User: Which surface of the phosphohistidine phosphatase SixA does this 63-residue minibinder cover?

Target: MDLILWRHAEAEDLHEGIDDHARRLTAKGQKQAQKMAYWLDSVLPDNCRILVSPALRSRETMIPLAKRMRKFKIEENIAPNADAGALLDAANWPNSRESVLLIGHQPSLGLVAAQLITPTQPECAIRKANVWWITQKERDGEGLRTYLKAIMSPDLVIKS

Starting binder: MEDEFEAVPFYAINKNGKKVKNMAIVNVDDKVDVSEFKGMTVEESEAFVREKYGNDAEFDPLE

In silico complex, binder last:
């Protein structure tokens, strides 16, 4: 299966009188999400499962991709305090027949990436709005191998 | 229990009184009927969706 990790785009800093779950994207974060949604829509399978953290900043990151007619689910188990195991269970890793896109947070996304790609590292630094695309391929006579297919940053998306 | 969301296109009235194409992001199970927004402004449509369905989505012209 493929597992696509997307960290929410840039959000407003936490200030007095606002809950962390209610932090919205900045104007820059909205542009980041638009650029990444353009790229993701060009490369994601049509039947990709999309799971989005209940945090407002993650839901807002999804908006440009939803406008491209991709359905999504709010997944409570990938909220900001989730651990790597909760993310993997929500994705049905490694047994999903469909590709799965998770829109979530650090550190849990980076913990998943480290666990699957570079287990000698405690975590990976996934930057805001960035995608880390993980895939499995069958290696002759040795079963499935997990590897990093791509990292994409909104700064690298030329057209959106 | 499980919340799946989709974008639903509809027509709204802009600040200039012109009919424009828009989208609302709503829960699939709500089976949103866009005829309920007919003749509304963009602002009225957003308020209606937020009040009735509890979901606030970005409303963009499709053109």
């Amino acid at each position: 299966m493929d597992l696509i990790l997307w960290r929410h785009a840039e959000a407003e800093d936490l200030h007095e009188g606002i809950d962390d779950h209610a932090r919205r994207l900045t104007a820059k974060g909205q542009k980041q999400a638009q650029k990444m949604a353009y790229w993701l829509d060009s490369v994601l399978p049509d039947n990709c499962r999309i799971l989005v953290s209940p945090a407002l900043r993650s839901r807002e990151t999804m908006i440009p991709l939803a406008k491209r007619m991709r359905k999504f689910k709010i997944e409570e188990n990938i909220a900001p305090n989730a651990d790597a195991g909760a993310l993997l269970d929500a994705a049905n890793w490694p047994n999903s027949r469909e590709s799965v896109l998770l829109i979530g947070h650090q550190p849990s996304l980076g913990l998943v990436a480290a666990q699957l790609i570079t287990p000698t590292q405690p975590e990976c630094a996934i930057r805001k709005a960035n995608v880390w695309w993980i895939t499995q391929k069958e290696r002759d006579g040795e079963g499935l191998r997990t590897y990093l297919k791509a990292i994409m940053s909104p700064d690298l998306v030329i057209k959106s | 229990m499980e919340d799946e969301f989709e974008a639903v296109p509809f027509y709204a009235i802009n600040k200039n009184g012109k009919k424009v194409k828009n989208m609302a992001i709503v829960n699939v199970d709500d089976k949103v009927d866009v005829s309920e927004f007919k003749g509304m402004t963009v602002e009225e449509s957003e308020a209606f969706v937020r009040e009735k369905y509890g979901n606030d989505a970005e409303f963009d012209p499709l053109e």

Reply: It covers a target helix bearing Ile63 and Lys67 and the neighbouring stretch from Lys71 to Ile74, mostly strand, where hydrophobic side chains mix with lysines. All structures and outcomes here come from computation, not measurement. Each trial changes the binder and is compared with the incumbent, the best design so far.

User: What does Asn55Gln do, at a loop position with no steady target contact?

Reply: It ranks about the same, so the start remains the incumbent. The variant cannot be placed reliably on the target, leaving no contacts to interpret.

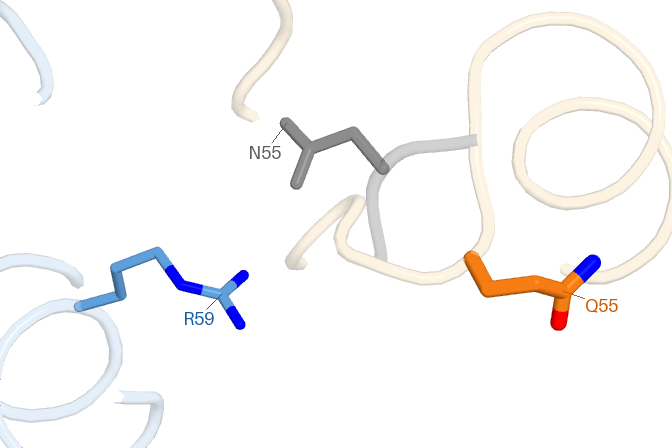
Asn55Gln near target Arg59, with the old side chain gray, the new one orange and target residues blue. Each close-up shows one of several predicted models, with close polar atoms joined by dashes; the description keeps to bonds found in a majority of the models.

User: Glu58, in the binder's third strand, grazes target Ile63. What about Glu58Met?

Reply: Computed binding goes up, and Met58 is carried forward. It lies against target Arg59, Ile63 and Phe72, a patch that probably suits a flexible hydrophobic chain better than a carboxylate.

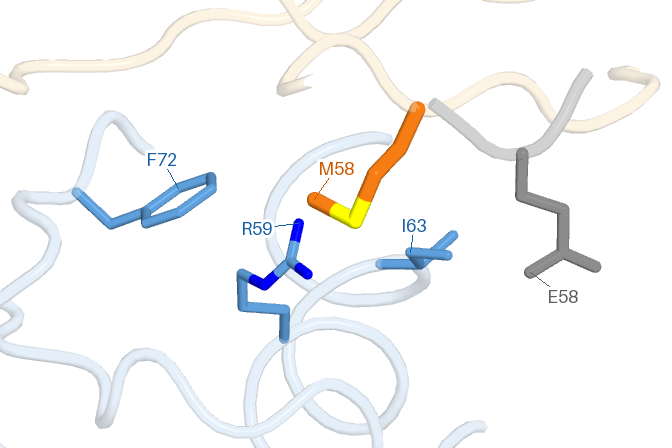
Glu58Met with target Arg59, Ile63 and Phe72.

User: And Ile25Tyr, where the second-strand isoleucine rests on target Ile63 and Phe72?

Reply: That ranks far worse, so Ile25 stays. No dependable binding arrangement emerges, perhaps because tyrosine is too large and polar for this hydrophobic spot.

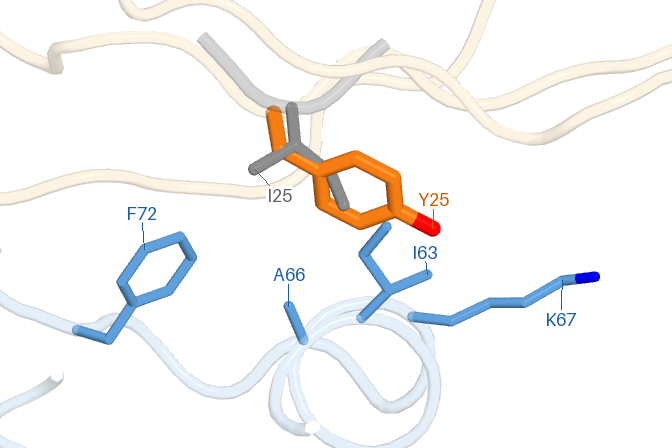
Ile25Tyr with target Ile63, Ala66, Lys67 and Phe72.

User: Met23Tyr comes with Pro61Val. Second-strand Met23 touches target Lys67, while third-strand Pro61 has no regular partner on the target. How do they fare?

Reply: The pair ranks better, and both join the incumbent. Tyr23 still meets target Lys67, Val61 makes no steady contact, and binder Ala7 now reaches target Ala66. A ring may offer the lysine's hydrocarbon stem a broader surface, though this trial cannot separate the changes.

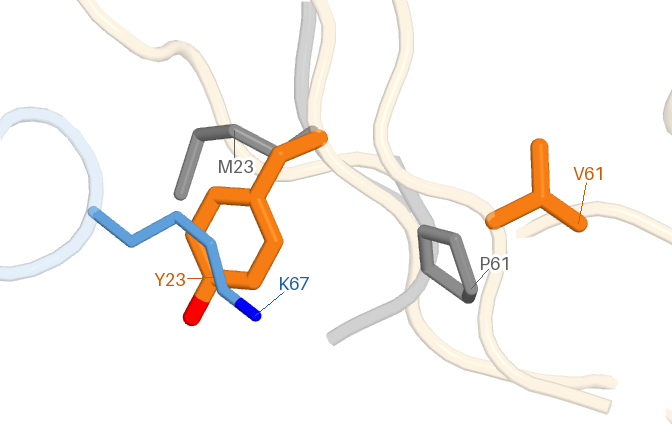
Met23Tyr and Pro61Val with target Lys67.

User: What of Asp3Leu with Glu4Trp? Loop residue Asp3 skims target Phe72, Lys73 and Ile74, and first-strand Glu4 leans on target Lys71.

Reply: Computed binding drops sharply, and neither is kept. The binder's placement becomes uncertain. Losing two acids beside lysines could be responsible, as could the added bulk.

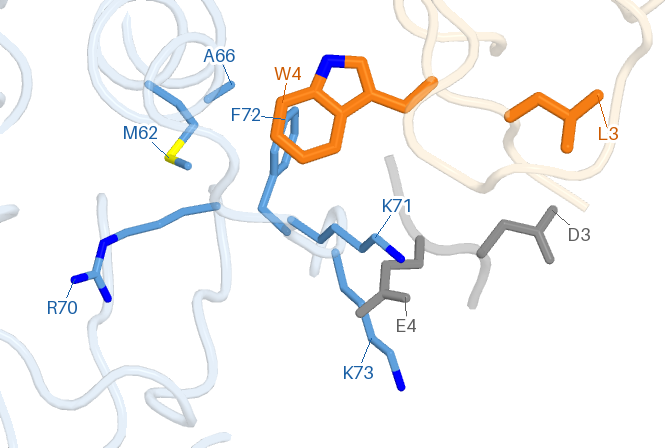
Asp3Leu and Glu4Trp with target residues including Lys71, Phe72 and Lys73.

User: Does Glu2Ser matter, given that this loop glutamate only brushes target Lys73?

Reply: The ranking hardly moves, and the incumbent stands. Ser2 has no steady contact, and binder Asp3 gains a salt bridge to target Lys73 without evident benefit.

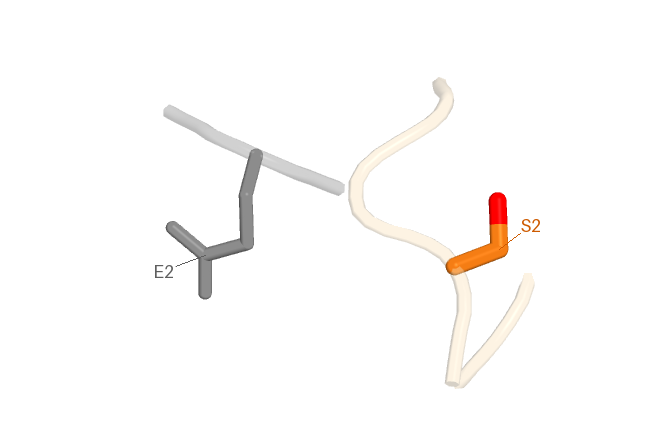
Glu2Ser, with no target residue close enough to draw.

User: What happens with Tyr23Ala, at the ring lying against target Lys67?

Reply: It is expected to hurt badly, so Tyr23 remains. The model finds no convincing fit, plausibly because a methyl group cannot reach the lysine.

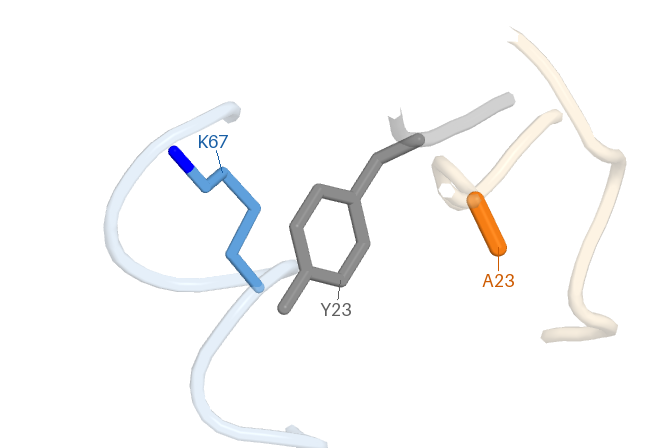
Tyr23Ala with target Lys67.

User: Suppose Glu2Ser is paired with Leu62Asp. Glu2 brushes target Lys73, and loop residue Leu62 has no lasting contact.

Reply: This ranks better, and both are carried forward. Ser2 has no steady partner, but Asp62 forms a salt bridge with target Lys67. Since Glu2Ser alone is neutral, that charge pairing is the likely source of the gain.

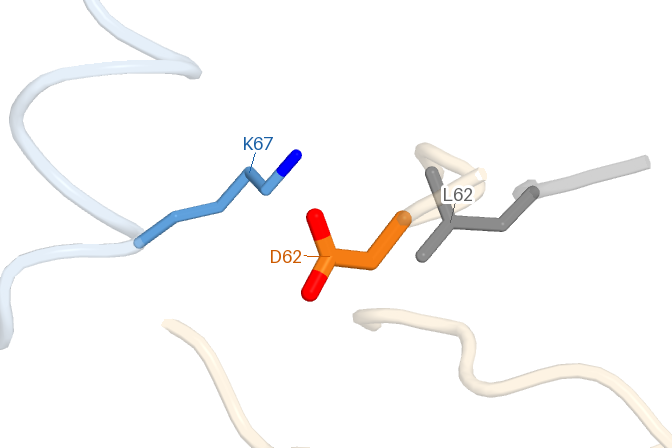
Leu62Asp with target Lys67.

User: How about Asp3Trp plus Tyr23Trp? Asp3 lightly touches target Phe72 through Ile74, and Tyr23 sits on target Lys67.

Reply: They come out about level with the incumbent, which stays. Trp3 contacts target Lys73 and makes a backbone hydrogen bond to target Ile74. Trp23 spans target Lys67 and Met69, and binder Ile25 meets target Ile63. These extra contacts bring no clear advantage, though position 23 appears to accept another aromatic.

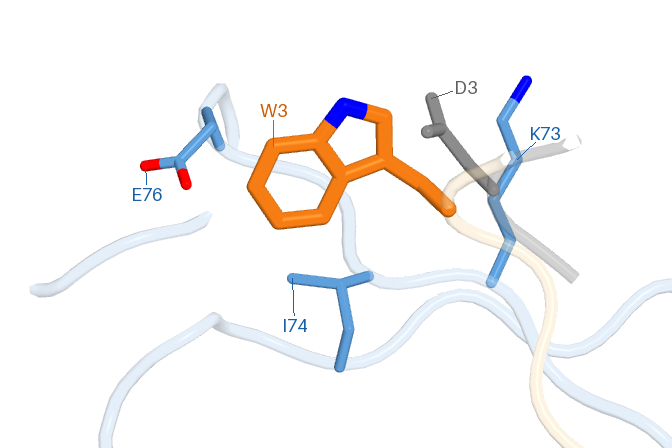
Asp3Trp with target Lys73, Ile74 and Glu76.

User: And Glu4Gly with Asp60Leu? Glu4 touches target Lys71, while third-strand Asp60 lies against target Ile63 and forms a salt bridge with target Lys67.

Reply: The variant ranks far worse and is set aside. It has no trustworthy docked position. Glycine may loosen the strand and leucine cannot pair with a charge, but their shares of the loss are unknown.

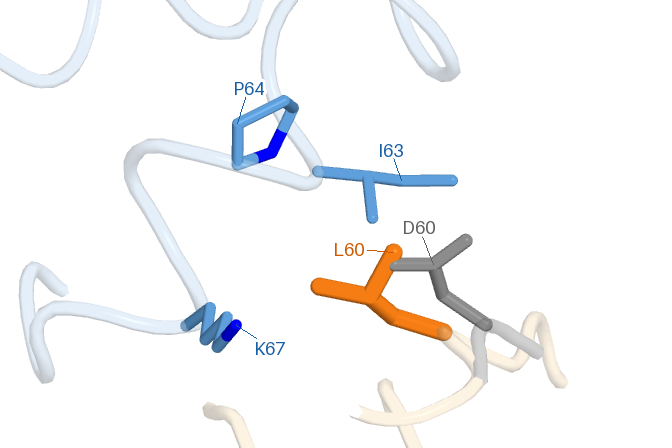
Asp60Leu with target Ile63, Pro64 and Lys67.

User: Tyr23Met puts the starting residue back against target Lys67. What follows?

Reply: Computed binding goes down, so tyrosine is retained. Met23 still touches that lysine and binder Ile25 meets target Ile63, but binder Ala7 loses target Ala66. This isolates position 23 and suggests that a ring seats the binder better on the helix.

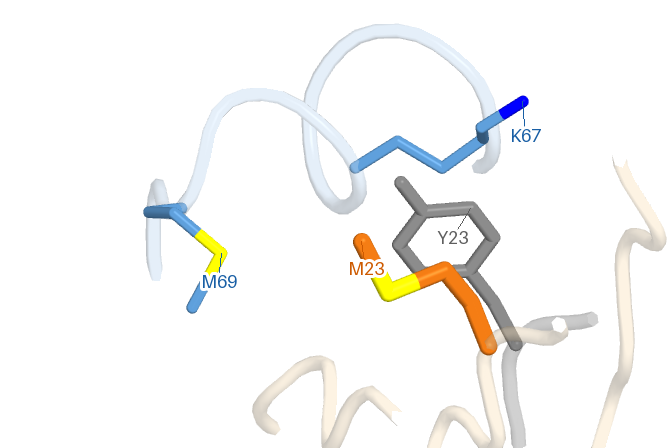
Tyr23Met with target Lys67 and Met69.

User: Consider Phe5Tyr with Met58Leu. First-strand Phe5 contacts target Phe72 and Ile74, with a backbone hydrogen bond to the former. Met58 rests on target Arg59 and Ile63.

Reply: The result is roughly a tie, and neither is adopted. Tyr5 reproduces the phenylalanine's contacts, while Leu58 keeps the methionine's and adds target Leu56. Both seem to conserve the relevant chemistry.

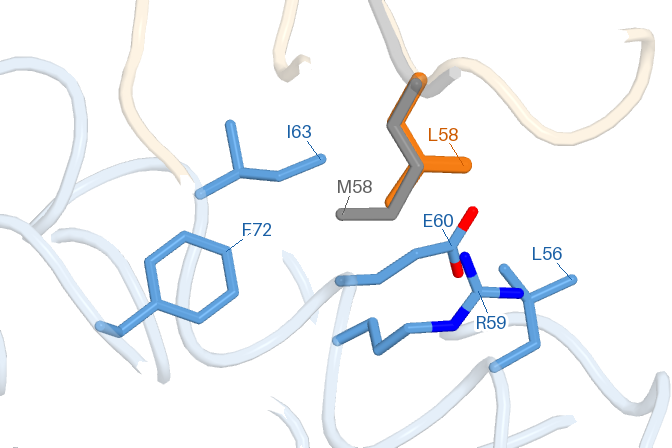
Met58Leu with target Leu56, Arg59, Glu60, Ile63 and Phe72.

User: What does Phe5Ala do at that contact with target Phe72 and Ile74?

Reply: It ranks far worse, so Phe5 stays. Ala5 keeps the hydrogen bond and contact with target Phe72, but loses target Ile74, and the binder shifts. Backbone pairing apparently needs the support of a large side chain.

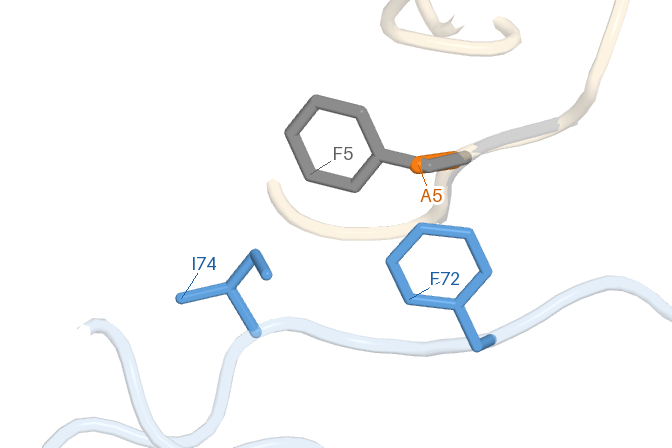
Phe5Ala with target Phe72 and Ile74.

User: Binder Glu4 and loop residue Val28 both touch target Lys71. How do Glu4Leu and Val28Ala fare together?

Reply: Computed binding is essentially unchanged, as is the incumbent. Leu4 meets target Phe72, Ala28 has no steady contact, and binder Glu6 forms a salt bridge with target Lys71, possibly making up for what is lost.

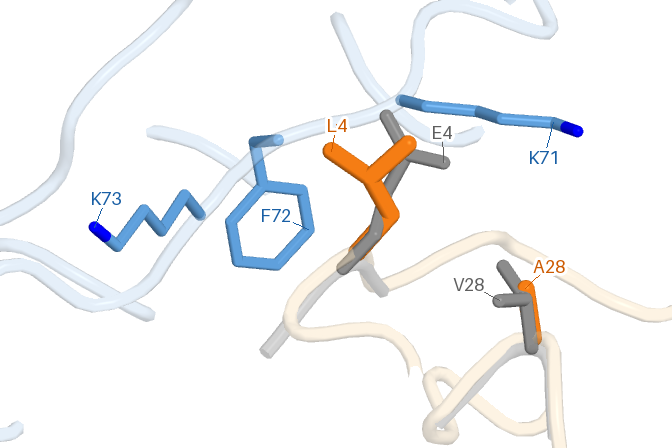
Glu4Leu and Val28Ala with target Lys71, Phe72 and Lys73.

User: What about Asn22Ala, at a second-strand position without consistent target contact?

Reply: It is expected to help and enters the incumbent. Ala22 has no steady contact either. Elsewhere, binder Ile25 settles on target Ile63, and binder Arg50 approaches the like-charged target Arg24. The contacts do not clearly explain the gain, which may be indirect.

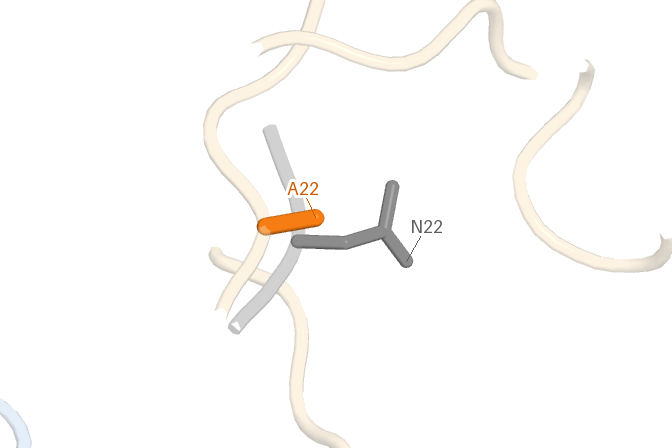
Asn22Ala, with no target residue near enough to show.

User: And Phe5Met with Met58Trp? Phe5 lies on target Phe72 and Ile74, and Met58 on target Arg59 and Ile63.

Reply: Computed binding falls steeply, and both are dropped. Met5 keeps its hold on target Phe72 but loses target Ile74, while Trp58 only grazes target Leu56 and Arg59. Binder Asp60 lies less closely against target Lys67, and binder Arg50 leaves target Arg24. A poorer fit at either changed position could be the cause.

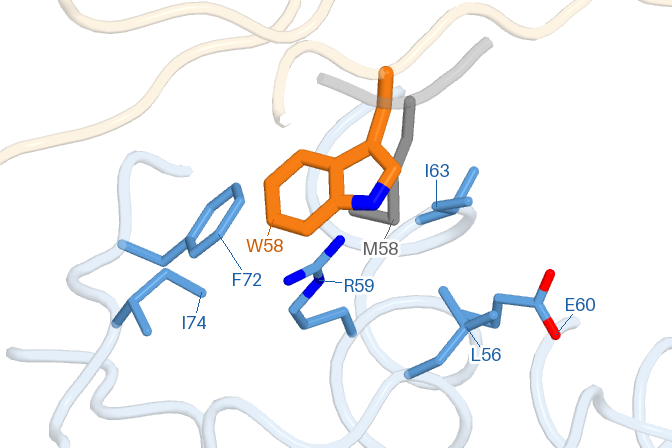
Met58Trp with target residues including Leu56, Arg59 and Ile63.

User: How does Phe5Tyr do alone, against target Phe72 and Ile74?

Reply: It ranks about the same, leaving Phe5 in place. Both contacts and the backbone hydrogen bond persist, so the hydroxyl seems to be tolerated.

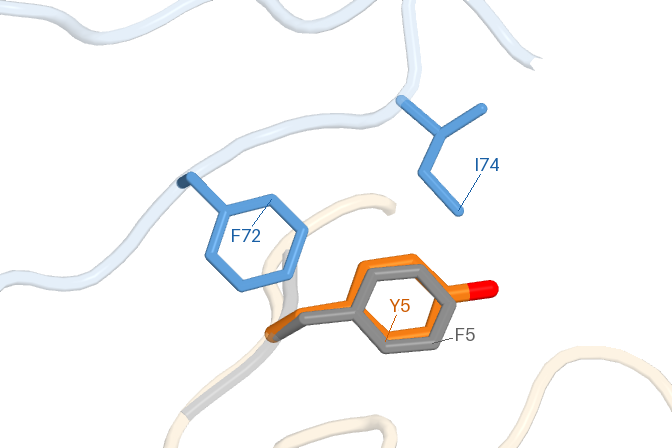
Phe5Tyr with target Phe72 and Ile74.

User: What if Phe5Tyr, at that same site, comes with Asp60Tyr? Asp60 touches target Ile63 and pairs with the charge of target Lys67.

Reply: The pair ranks worse, and the incumbent holds. Tyr5 preserves its contacts, and Tyr60 touches both helix residues but makes no salt bridge. With Phe5Tyr neutral alone, the missing charge is the likely cost.

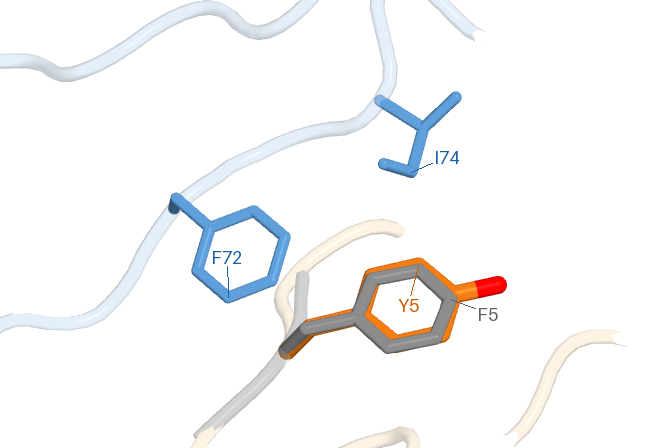
Phe5Tyr beside target Phe72 and Ile74.

User: Which design ranks best overall?

Reply: The one carrying Glu2Ser, Asn22Ala, Met23Tyr, Glu58Met, Pro61Val and Leu62Asp. It ranks far better than the start, with a confidently predicted interface.

Final binder: MSDEFEAVPFYAINKNGKKVKAYAIVNVDDKVDVSEFKGMTVEESEAFVREKYGNDAMFDVDE

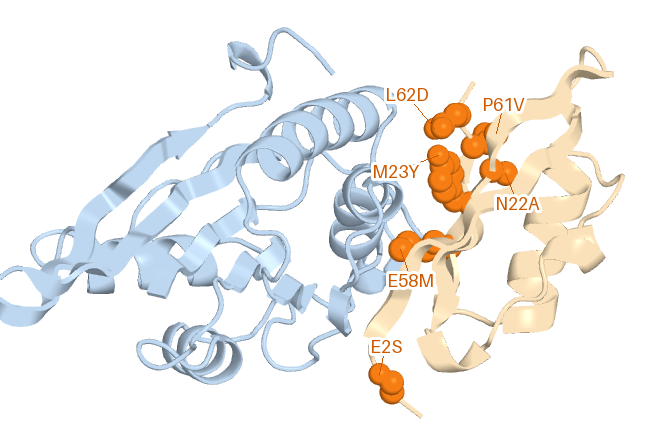
The final complex, with the target pale blue, the binder pale orange and side chains that differ from the start as orange spheres.

User: What does this target want from a binder?

Reply: The predictions favor a hydrophobic centre edged with acids. Binder position 5 pairs with the target strand and prefers phenylalanine or tyrosine, which reach target Ile74. Isoleucine at 25 and methionine, or probably leucine, at 58 cover the patch around target Ile63. Target Lys67 is best served by an aromatic ring at binder position 23 and aspartates at 60 and 62.

The predictions argue against alanine at 5 or 23, tyrosine at 25 and giving up the acid at 60. Tryptophan at 58 and hydrophobic replacements at both 3 and 4 also look risky, although that evidence comes only from paired changes.